# A nanobody against an XRE family transcriptional regulator

The starting design is a nanobody (VHH) that sits on an XRE family transcriptional regulator from Betaproteobacteria, mainly through CDR3.

Target sequence: MMPSDSDPRWLSLLRAEAARTSIAATAALLGYSRTSISLALAGRYTARTDTLARVVVERLDTPVDCPYLGETLESDVCRSYCTGPAPSHNPLKMAHWRACQQCQNCCKTEK

Starting nanobody: QVQLVESGGGLVQAGGSLRLSCAASGATDILNFMTWFRQAPGKEREFVAAVMWISGLTTYLPSVKGRFTISRDNAKNTVYLQMSSLKPEDTAVYYCGGITGRRFKSEKYYDYWGQGTQVTVSS

The predicted pose of the binder on its target:
């Protein structure tokens, strides 16, 4: 089972992180300048893009440590907890969902 | 850049209490978590506790849960580790860490560390 290469994985990860936080925060996380990240997102690469791609995958294509559960989760599992609908009929699940809405390890969706 | 300075280590008898402090300065608004790790002689550096910088959500190494409390003082940009019911196996150098990423339990993703403070628990 092979993923499509129509969009490079590293660029998809970079776009997702910048959208989740900001270009400035993403640059700080990766150890790059804001300008370098902005140029990469705009598709204006230099000879240094293979180095950036390695850093992006190493730092962003990882499991996520969940502070609420105290467990390491696959990133899609973590995303499913924070992007799902509020489980208002289950107090225990609702407590977890509320924790995820304030957690920077998940998405920064509007409330 | 972020600078971290620990304080509060020392010698304490088993069953005793100690409070560690970690003062953060610089560009602290980029931090996701502030953490405590510890390293006992002959062992690898071990995650102890973390607090999410913005929300205050906390998590702990299971063996210290109920005995240690991590907290933060927003006004002072300072994180504390209140340790009680101390045991000789808690003896270690305790390190304050600051991380921008999501892998707060893994030391390899940290760029910001304090100098460490020794905690020694005598029997």
């Amino acid at each position: 089972m092979m993923p499509s290469d129509s969009d490079p994985r590293w660029l998809s990860l970079l776009r997702a992180e910048a959208a989740r936080t900001s270009i400035a925060a993403t640059a700080a996380l990766l150890g790059y300048s804001r300008t370098s990240i902005s140029l990469a997102l705009a598709g204006r690469y230099t000879a240094r893009t293979d180095t950036l791609a390695r850093v992006v995958v190493e730092r962003l294509d990882t499991p996520v440590d969940c502070p609420y559960l105290g467990e390491t989760l696959e990133s899609d599992v973590c995303r499913s907890y924070c992007t799902g609908p509020a489980p208002s009929h289950n107090p225990l699940k609702m407590a977890h969902w509320r924790a995820c809405q304030q957690c920077q390890n998940c998405c920064k969706t509007e409330k | 850049q972020v600078q971290l300075v620990e304080s509060g280590g020392g010698l304490v008898q088993a069953g005793g209490s100690l409070r560690l402090s970690c003062a953060a300065s610089g560009a602290t608004d980029i931090l996701n978590f502030m953490t405590w790790f510890r390293q006992a002689p002959g062992k690898e550096r071990e995650f102890v506790a973390a607090v999410m910088w913005i929300s205050g959500l906390t998590t702990y190494l299971p063996s210290v849960k109920g005995r240690f409390t991590i907290s933060r003082d927003n006004a002072k940009n300072t994180v504390y580790l209140q340790m009680s019911s101390l045991k000789p196996e808690d003896t270690a150098v305790y390190y304050c860490g600051g991380i921008t990423g999501r892998r707060f339990k893994s030391e390899k993703y940290y760029d910001y560390w304090g100098q460490g403070t020794q905690v020694t628990v005598s029997s």

Numbering is sequential along each chain, with no antibody scheme. Every structure and binding effect described here is a computational prediction, not a measurement.

CDR3 residues Arg102 to Lys105 lie along a short target strand, their backbone hydrogen-bonding to its Asp65. The binder's Phe33, Leu57, Thr59 and Phe104 gather around target Pro67. On the helical side of the site, binder Thr100 rests against target Leu29, and binder Asp111 pairs with target Arg59. Each mutant is compared with the parent sequence, meaning the best design so far.

## R103T

Binder Arg103 lies along target Thr62, Pro63 and Val64 and forms a salt bridge with Asp65. Threonine is predicted to be tolerated, and the parent sequence stays. It hydrogen-bonds to target Thr62 and the Pro63 backbone, which may offset the missing ion pair.

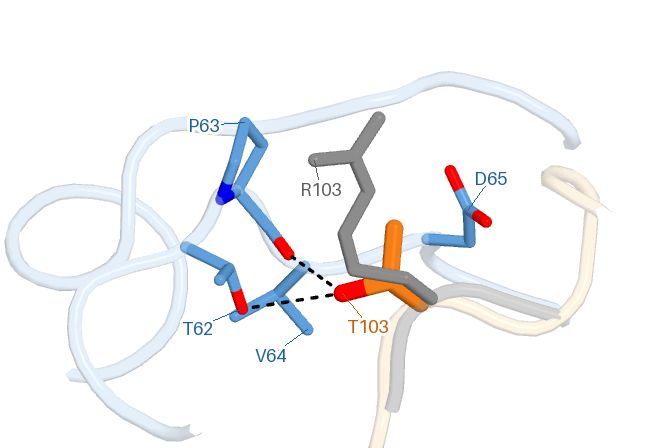
R103T beside target Thr62 to Asp65, with the old side chain gray, the new one orange and the target blue. Each close-up shows one of several predicted models, with close polar atoms joined by dashes; the text goes by what most predictions agree on, which may be fewer bonds.

## S106F/Y109S

In CDR3, Ser106 grazes target Asp65, while Tyr109 leans on target Thr62. The mutant scores below the parent sequence. Phe106 gains nothing, Ser109 has no lasting contact, and the salt bridge from Asp111 to target Arg59 disappears. Losing the tyrosine ring is a plausible cause, though neither substitution is tested alone.

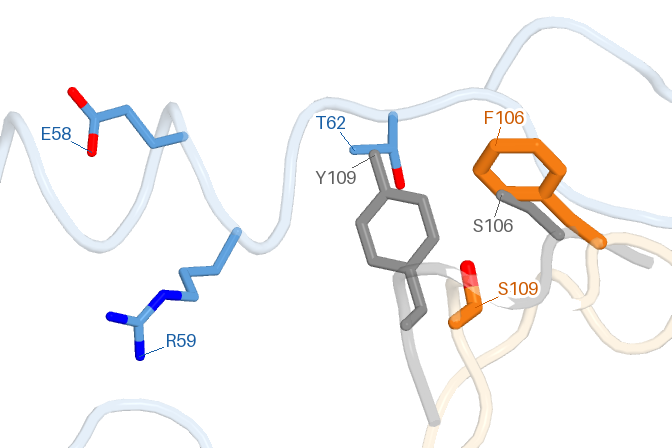
S106F/Y109S with target Glu58, Arg59 and Thr62.

## T100A/F104W

Binder Thr100 touches target Leu29, and binder Phe104 covers target Asp65 to Pro67. The predicted effect is negative. Trp104 keeps those contacts and adds a hydrogen bond to the Asp65 backbone, but Ala100 only brushes target Arg20 and Leu29. Thinner packing against the helix may outweigh the new bond.

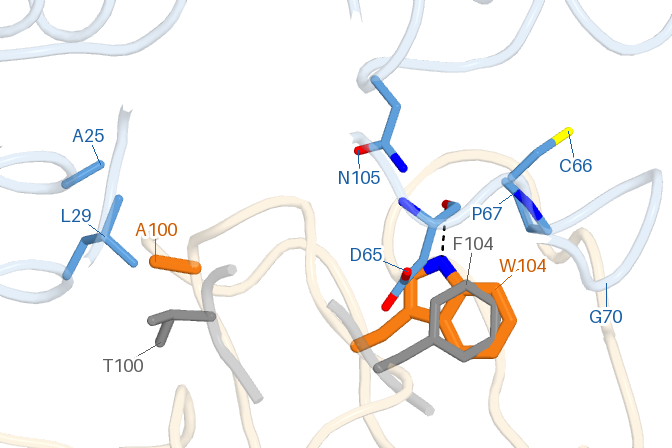
T100A/F104W with target residues including Leu29, Asp65 and Pro67.

## D111N

This substitution removes the charge that binder Asp111 uses in its salt bridge with target Arg59. The mutant is predicted to bind far more tightly and becomes the parent sequence. Asn111 hydrogen-bonds to the backbone of target Ala28, and binder Tyr109 settles against Arg59. An amide can donate a hydrogen bond and is cheaper to desolvate than a carboxylate, which probably suits this spot.

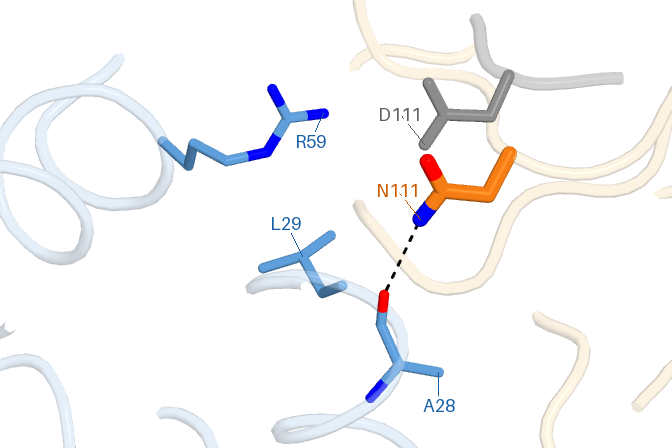
D111N with target Ala28, Leu29 and Arg59.

## T100P/S106D

Binder Thr100 now only skims the target helix from Glu17 to Leu29, and Ser106 still grazes target Asp65. The pair is predicted to be advantageous, and both are carried forward. Pro100 sits against target Ala28 and Leu29, and binder Ile30 also reaches Ala28. Asp106 remains peripheral, so the rigid, nonpolar proline is the likelier contributor, although this mutant cannot separate them.

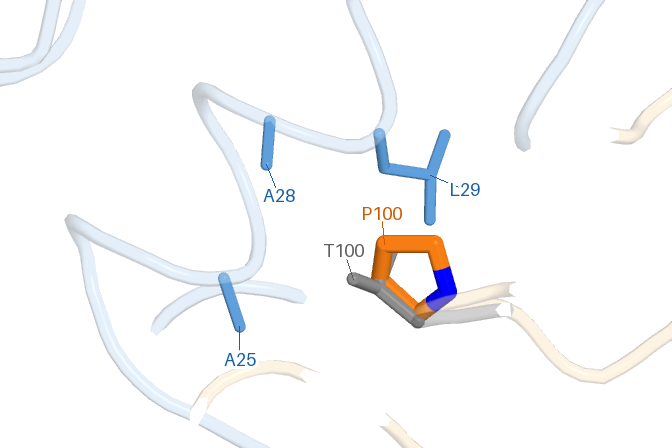
T100P with target Ala25, Ala28 and Leu29.

## Y110E

Binder Tyr110 makes only glancing contact with target Arg59. Glutamate is predicted to be severely damaging. The mutant cannot be placed reliably on the target, so contacts offer no explanation. Perhaps the tyrosine supports the shape of CDR3.

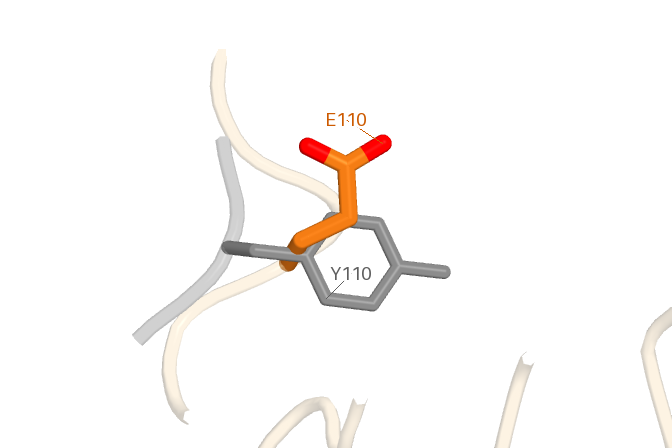
Y110E laid onto the parent sequence's pose, with no target residue near enough to draw.

## K108N/Y109F

Binder Lys108 hardly reaches target Arg59, while Tyr109 bonds to that arginine through its backbone and rests against it and target Thr62. The mutant scores level with the parent sequence and is not kept. Phe109 preserves the tyrosine's contacts, suggesting the hydroxyl is dispensable. Asn108 adds a backbone hydrogen bond to Arg59, while binder Ile30 leaves target Ala28.

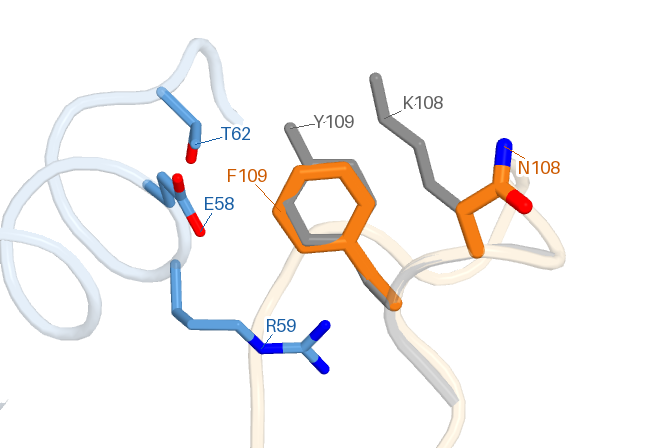
K108N/Y109F with target Glu58, Arg59 and Thr62.

## F33A

Phe33 in CDR1 contacts target Pro67 and Asn105. The alanine mutant scores above the parent sequence and replaces it. Ala33 has no steady contact itself, but CDR2 adjusts: Met52 moves from target Cys103 to Pro67, and Ile54 meets target Gln104. Removing the ring may let its neighbours fit better, even though binder Phe104 loses target Cys66.

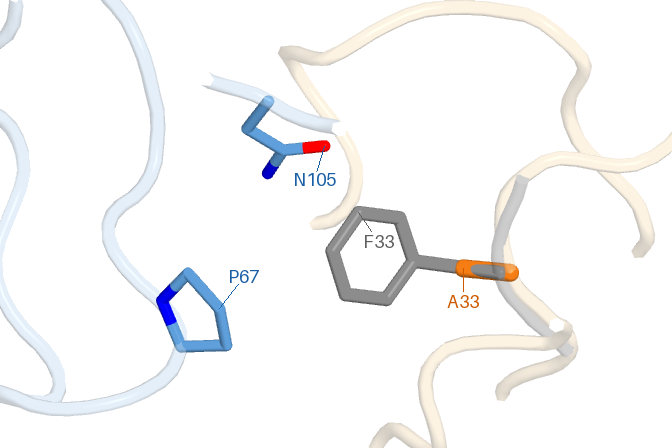
F33A with target Pro67 and Asn105.

## I54R/K105M

Binder Ile54 touches target Gln104. Binder Lys105 lies on target Asp65, bonds to it through the main chain, and also hydrogen-bonds to the backbone of target Gly70. The predicted effect is neutral, so neither substitution is retained. Arg54 still touches Gln104, and Met105 keeps the Asp65 contacts while trading the Gly70 bond for packing against target Gly70 and Glu71, apparently an even exchange.

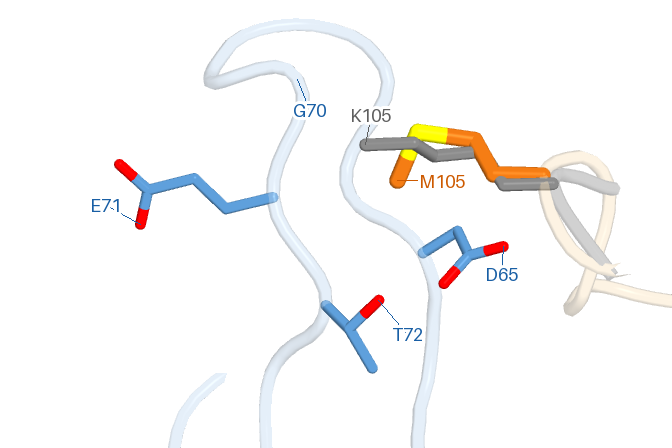
K105M with target Asp65, Gly70, Glu71 and Thr72.

## K105F

Here binder Lys105, spanning target Asp65 and Gly70, changes alone. Phenylalanine is predicted to be tolerated, without displacing the parent sequence. Like methionine, it covers target Asp65, Gly70 and Glu71 and retains the backbone bond to Asp65, which seems to matter more than the charge.

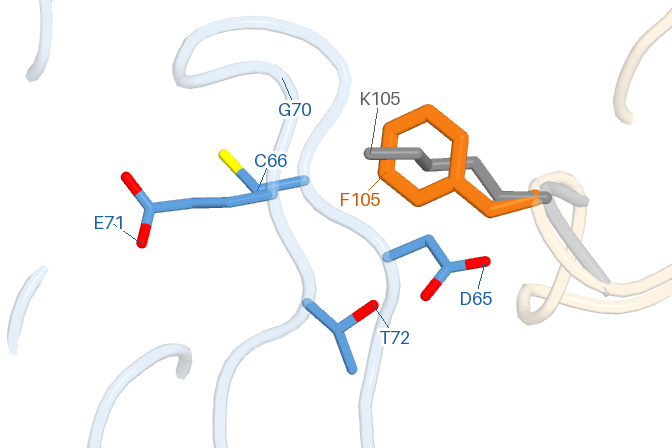
K105F with target Asp65, Cys66 and Gly70 to Thr72.

## S55K

Ser55 in CDR2 just brushes target Gln102. With lysine, the nanobody is predicted to bind more weakly. Yet Lys55 lies against Gln102, and binder residues 32, 54 and 55 all gain hydrogen bonds to target Gln104. The contacts do not explain this loss.

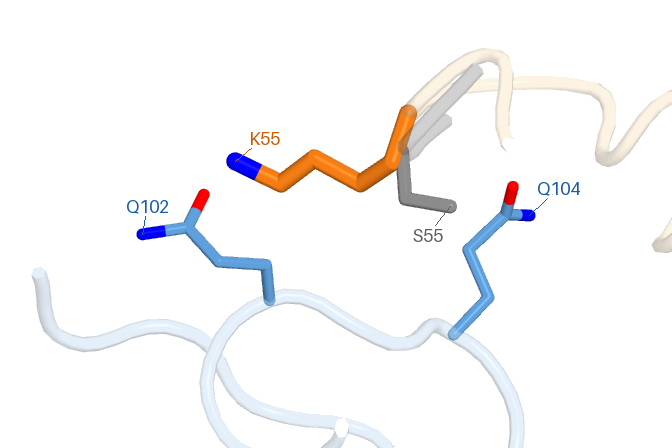
S55K with target Gln102 and Gln104.

## R102F

Binder Arg102 fits against target Val64, Asn105 and the like-charged Arg20. It also hydrogen-bonds to the Asn105 backbone and pairs main chains with target Asp65. Phenylalanine is predicted to be damaging. The ring contacts target Leu60, Val64 and Asn105 and the pairing survives, but the Asn105 bond goes, and binder Arg103 leaves target Pro63. Relieving the charge repulsion apparently does not repay these losses.

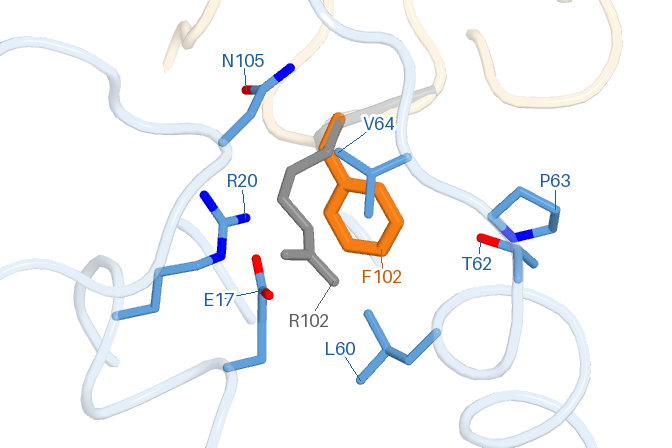
R102F with target residues including Arg20, Leu60, Val64 and Asn105.

## P100T/N111D

Both substitutions restore starting residues. Binder Pro100 currently covers target Ala25, Ala28 and Leu29, and Asn111 lightly touches the last two. The mutant scores below the parent sequence. Asp111 regains its salt bridge to target Arg59, while Thr100 keeps Leu29 and makes a backbone bond to target Arg20. Binder Ile30 slips off target Ala24 and Ala28, suggesting that nonpolar coverage of this helix is worth more than the ion pair.

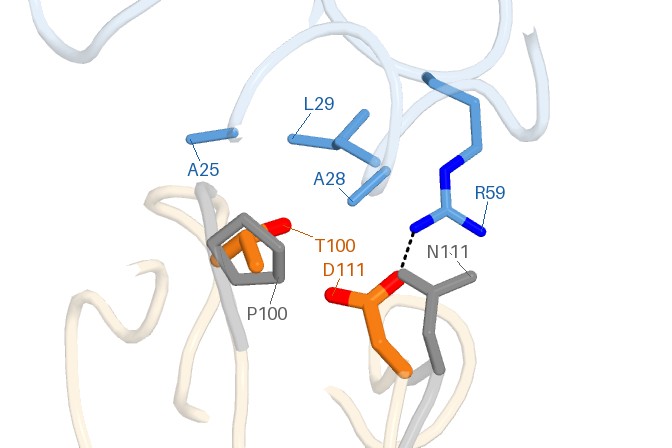
P100T/N111D with target Ala25, Ala28, Leu29 and Arg59.

## I30S/P100T

Together, binder Ile30 and Pro100 cover target Ala24, Ala25, Ala28 and Leu29. The predicted effect is strongly negative. Ser30 makes no stable contact, and Thr100 merely skims target Arg20 and Leu29. Alanine and leucine side chains offer hydroxyls no partner, which probably explains why the patch is left uncovered.

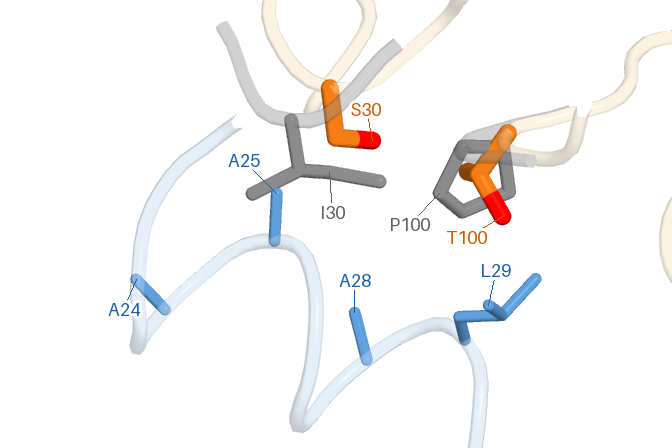
I30S/P100T with target Ala24, Ala25, Ala28 and Leu29.

## R102Y

Tyrosine replaces binder Arg102 among target Arg20, Val64 and Asn105. This mutant is predicted to bind more weakly. Tyr102 hydrogen-bonds to target Glu17 and Arg20 and keeps the main-chain pairing. As with phenylalanine, however, the Asn105 bond is lost and binder Arg103 leaves target Pro63, hinting at a shared cause.

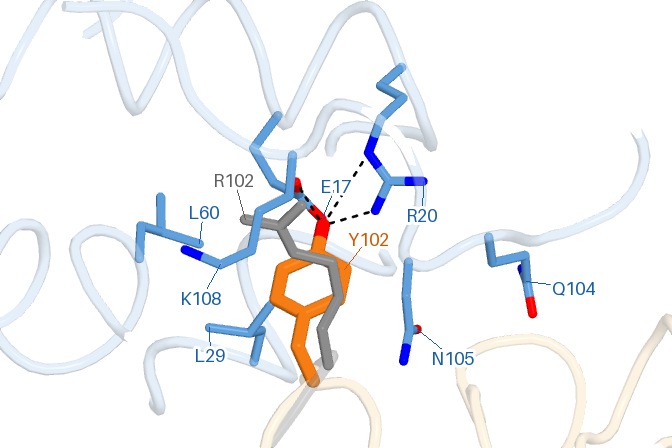
R102Y with target residues including Glu17, Arg20, Asn105 and Lys108.

## P100R/R103Y

Binder Pro100 sits on target Ala25, Ala28 and Leu29, while Arg103 follows target Thr62 and Pro63 and pairs with Asp65. The combination is predicted to be damaging. Arg100 touches Ala28 and Leu29 and bonds to the Ala28 backbone, and Tyr103 reaches target Thr72 but forfeits the salt bridge. Binder Ile30 loses target Ala24 and Ala28, and Phe104 loses target Pro67. Either bulky newcomer could be shifting the loops.

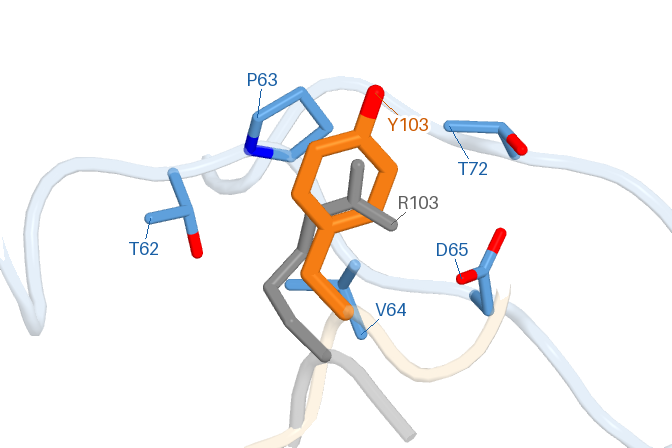
R103Y with target Thr62 to Asp65 and Thr72.

## L57T

Leu57 in CDR2 rests on target Pro67. The mutant scores about the same as the parent sequence, which is retained. Thr57 still reaches the proline, so a smaller branched side chain seems sufficient.

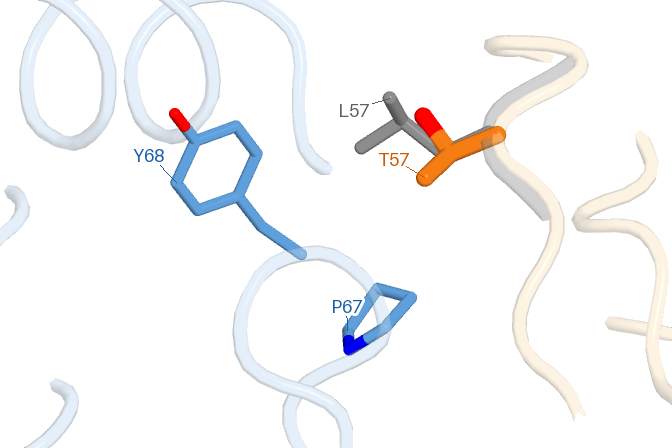
L57T with target Pro67 and Tyr68.

## R102S

This substitution shortens binder Arg102, which engages target Arg20, Val64, Asp65 and Asn105. The predicted effect is negative. Ser102 only touches Asn105, losing both the hydrogen bond there and the pairing with Asp65. All three replacements lack the Asn105 bond, suggesting that arginine's reach and donor groups matter.

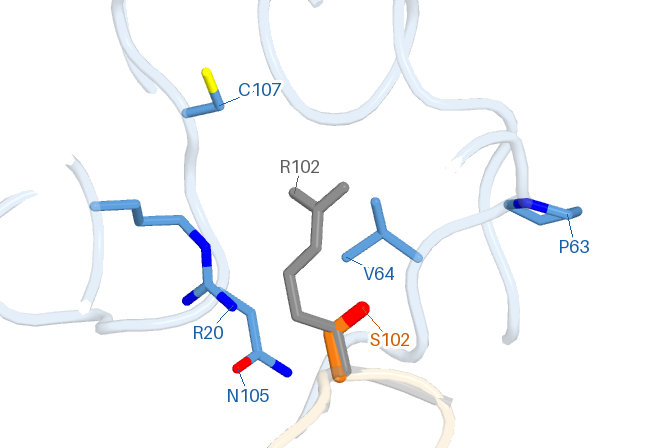
R102S with target residues including Arg20, Val64 and Asn105.

## The resulting design and what the target wants

The best design is F33A/T100P/S106D/D111N. It is predicted to bind far more tightly than the start, with a confidently modelled interface.

Final nanobody: QVQLVESGGGLVQAGGSLRLSCAASGATDILNAMTWFRQAPGKEREFVAAVMWISGLTTYLPSVKGRFTISRDNAKNTVYLQMSSLKPEDTAVYYCGGIPGRRFKDEKYYNYWGQGTQVTVSS

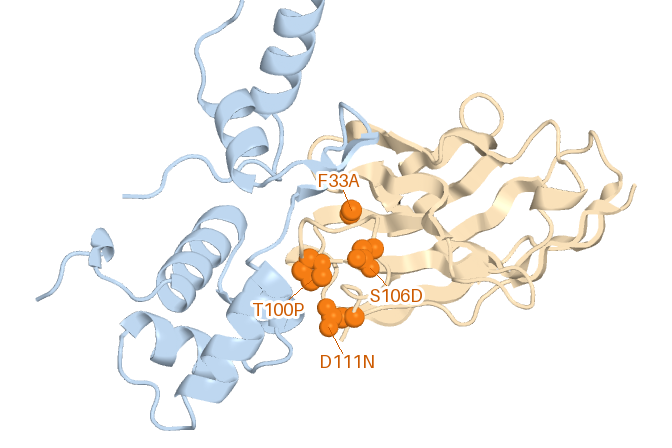
The final complex, with the target pale blue, the binder pale orange and the side chains that differ from the start as orange spheres.

The predictions favor a CDR3 whose backbone at 102, 104 and 105 hydrogen-bonds to target Asp65, with arginine at 102 reaching the backbone of target Asn105. They favor nonpolar Ile30 and Pro100 over the target's alanine-rich helix, neutral asparagine at binder position 111, and a small residue at 33, leaving CDR2 and Phe104 to surround target Pro67.

Binder positions 57, 103 and 105 look more permissive: threonine serves at the first two and a large hydrophobic residue at the third. The aromatic rings at 109 and 110 appear worth keeping. In the binder, the predictions argue against small polar residues at 30 and 100 together, lysine at 55, glutamate at 110 and aspartate at 111, even though that aspartate offers a salt bridge.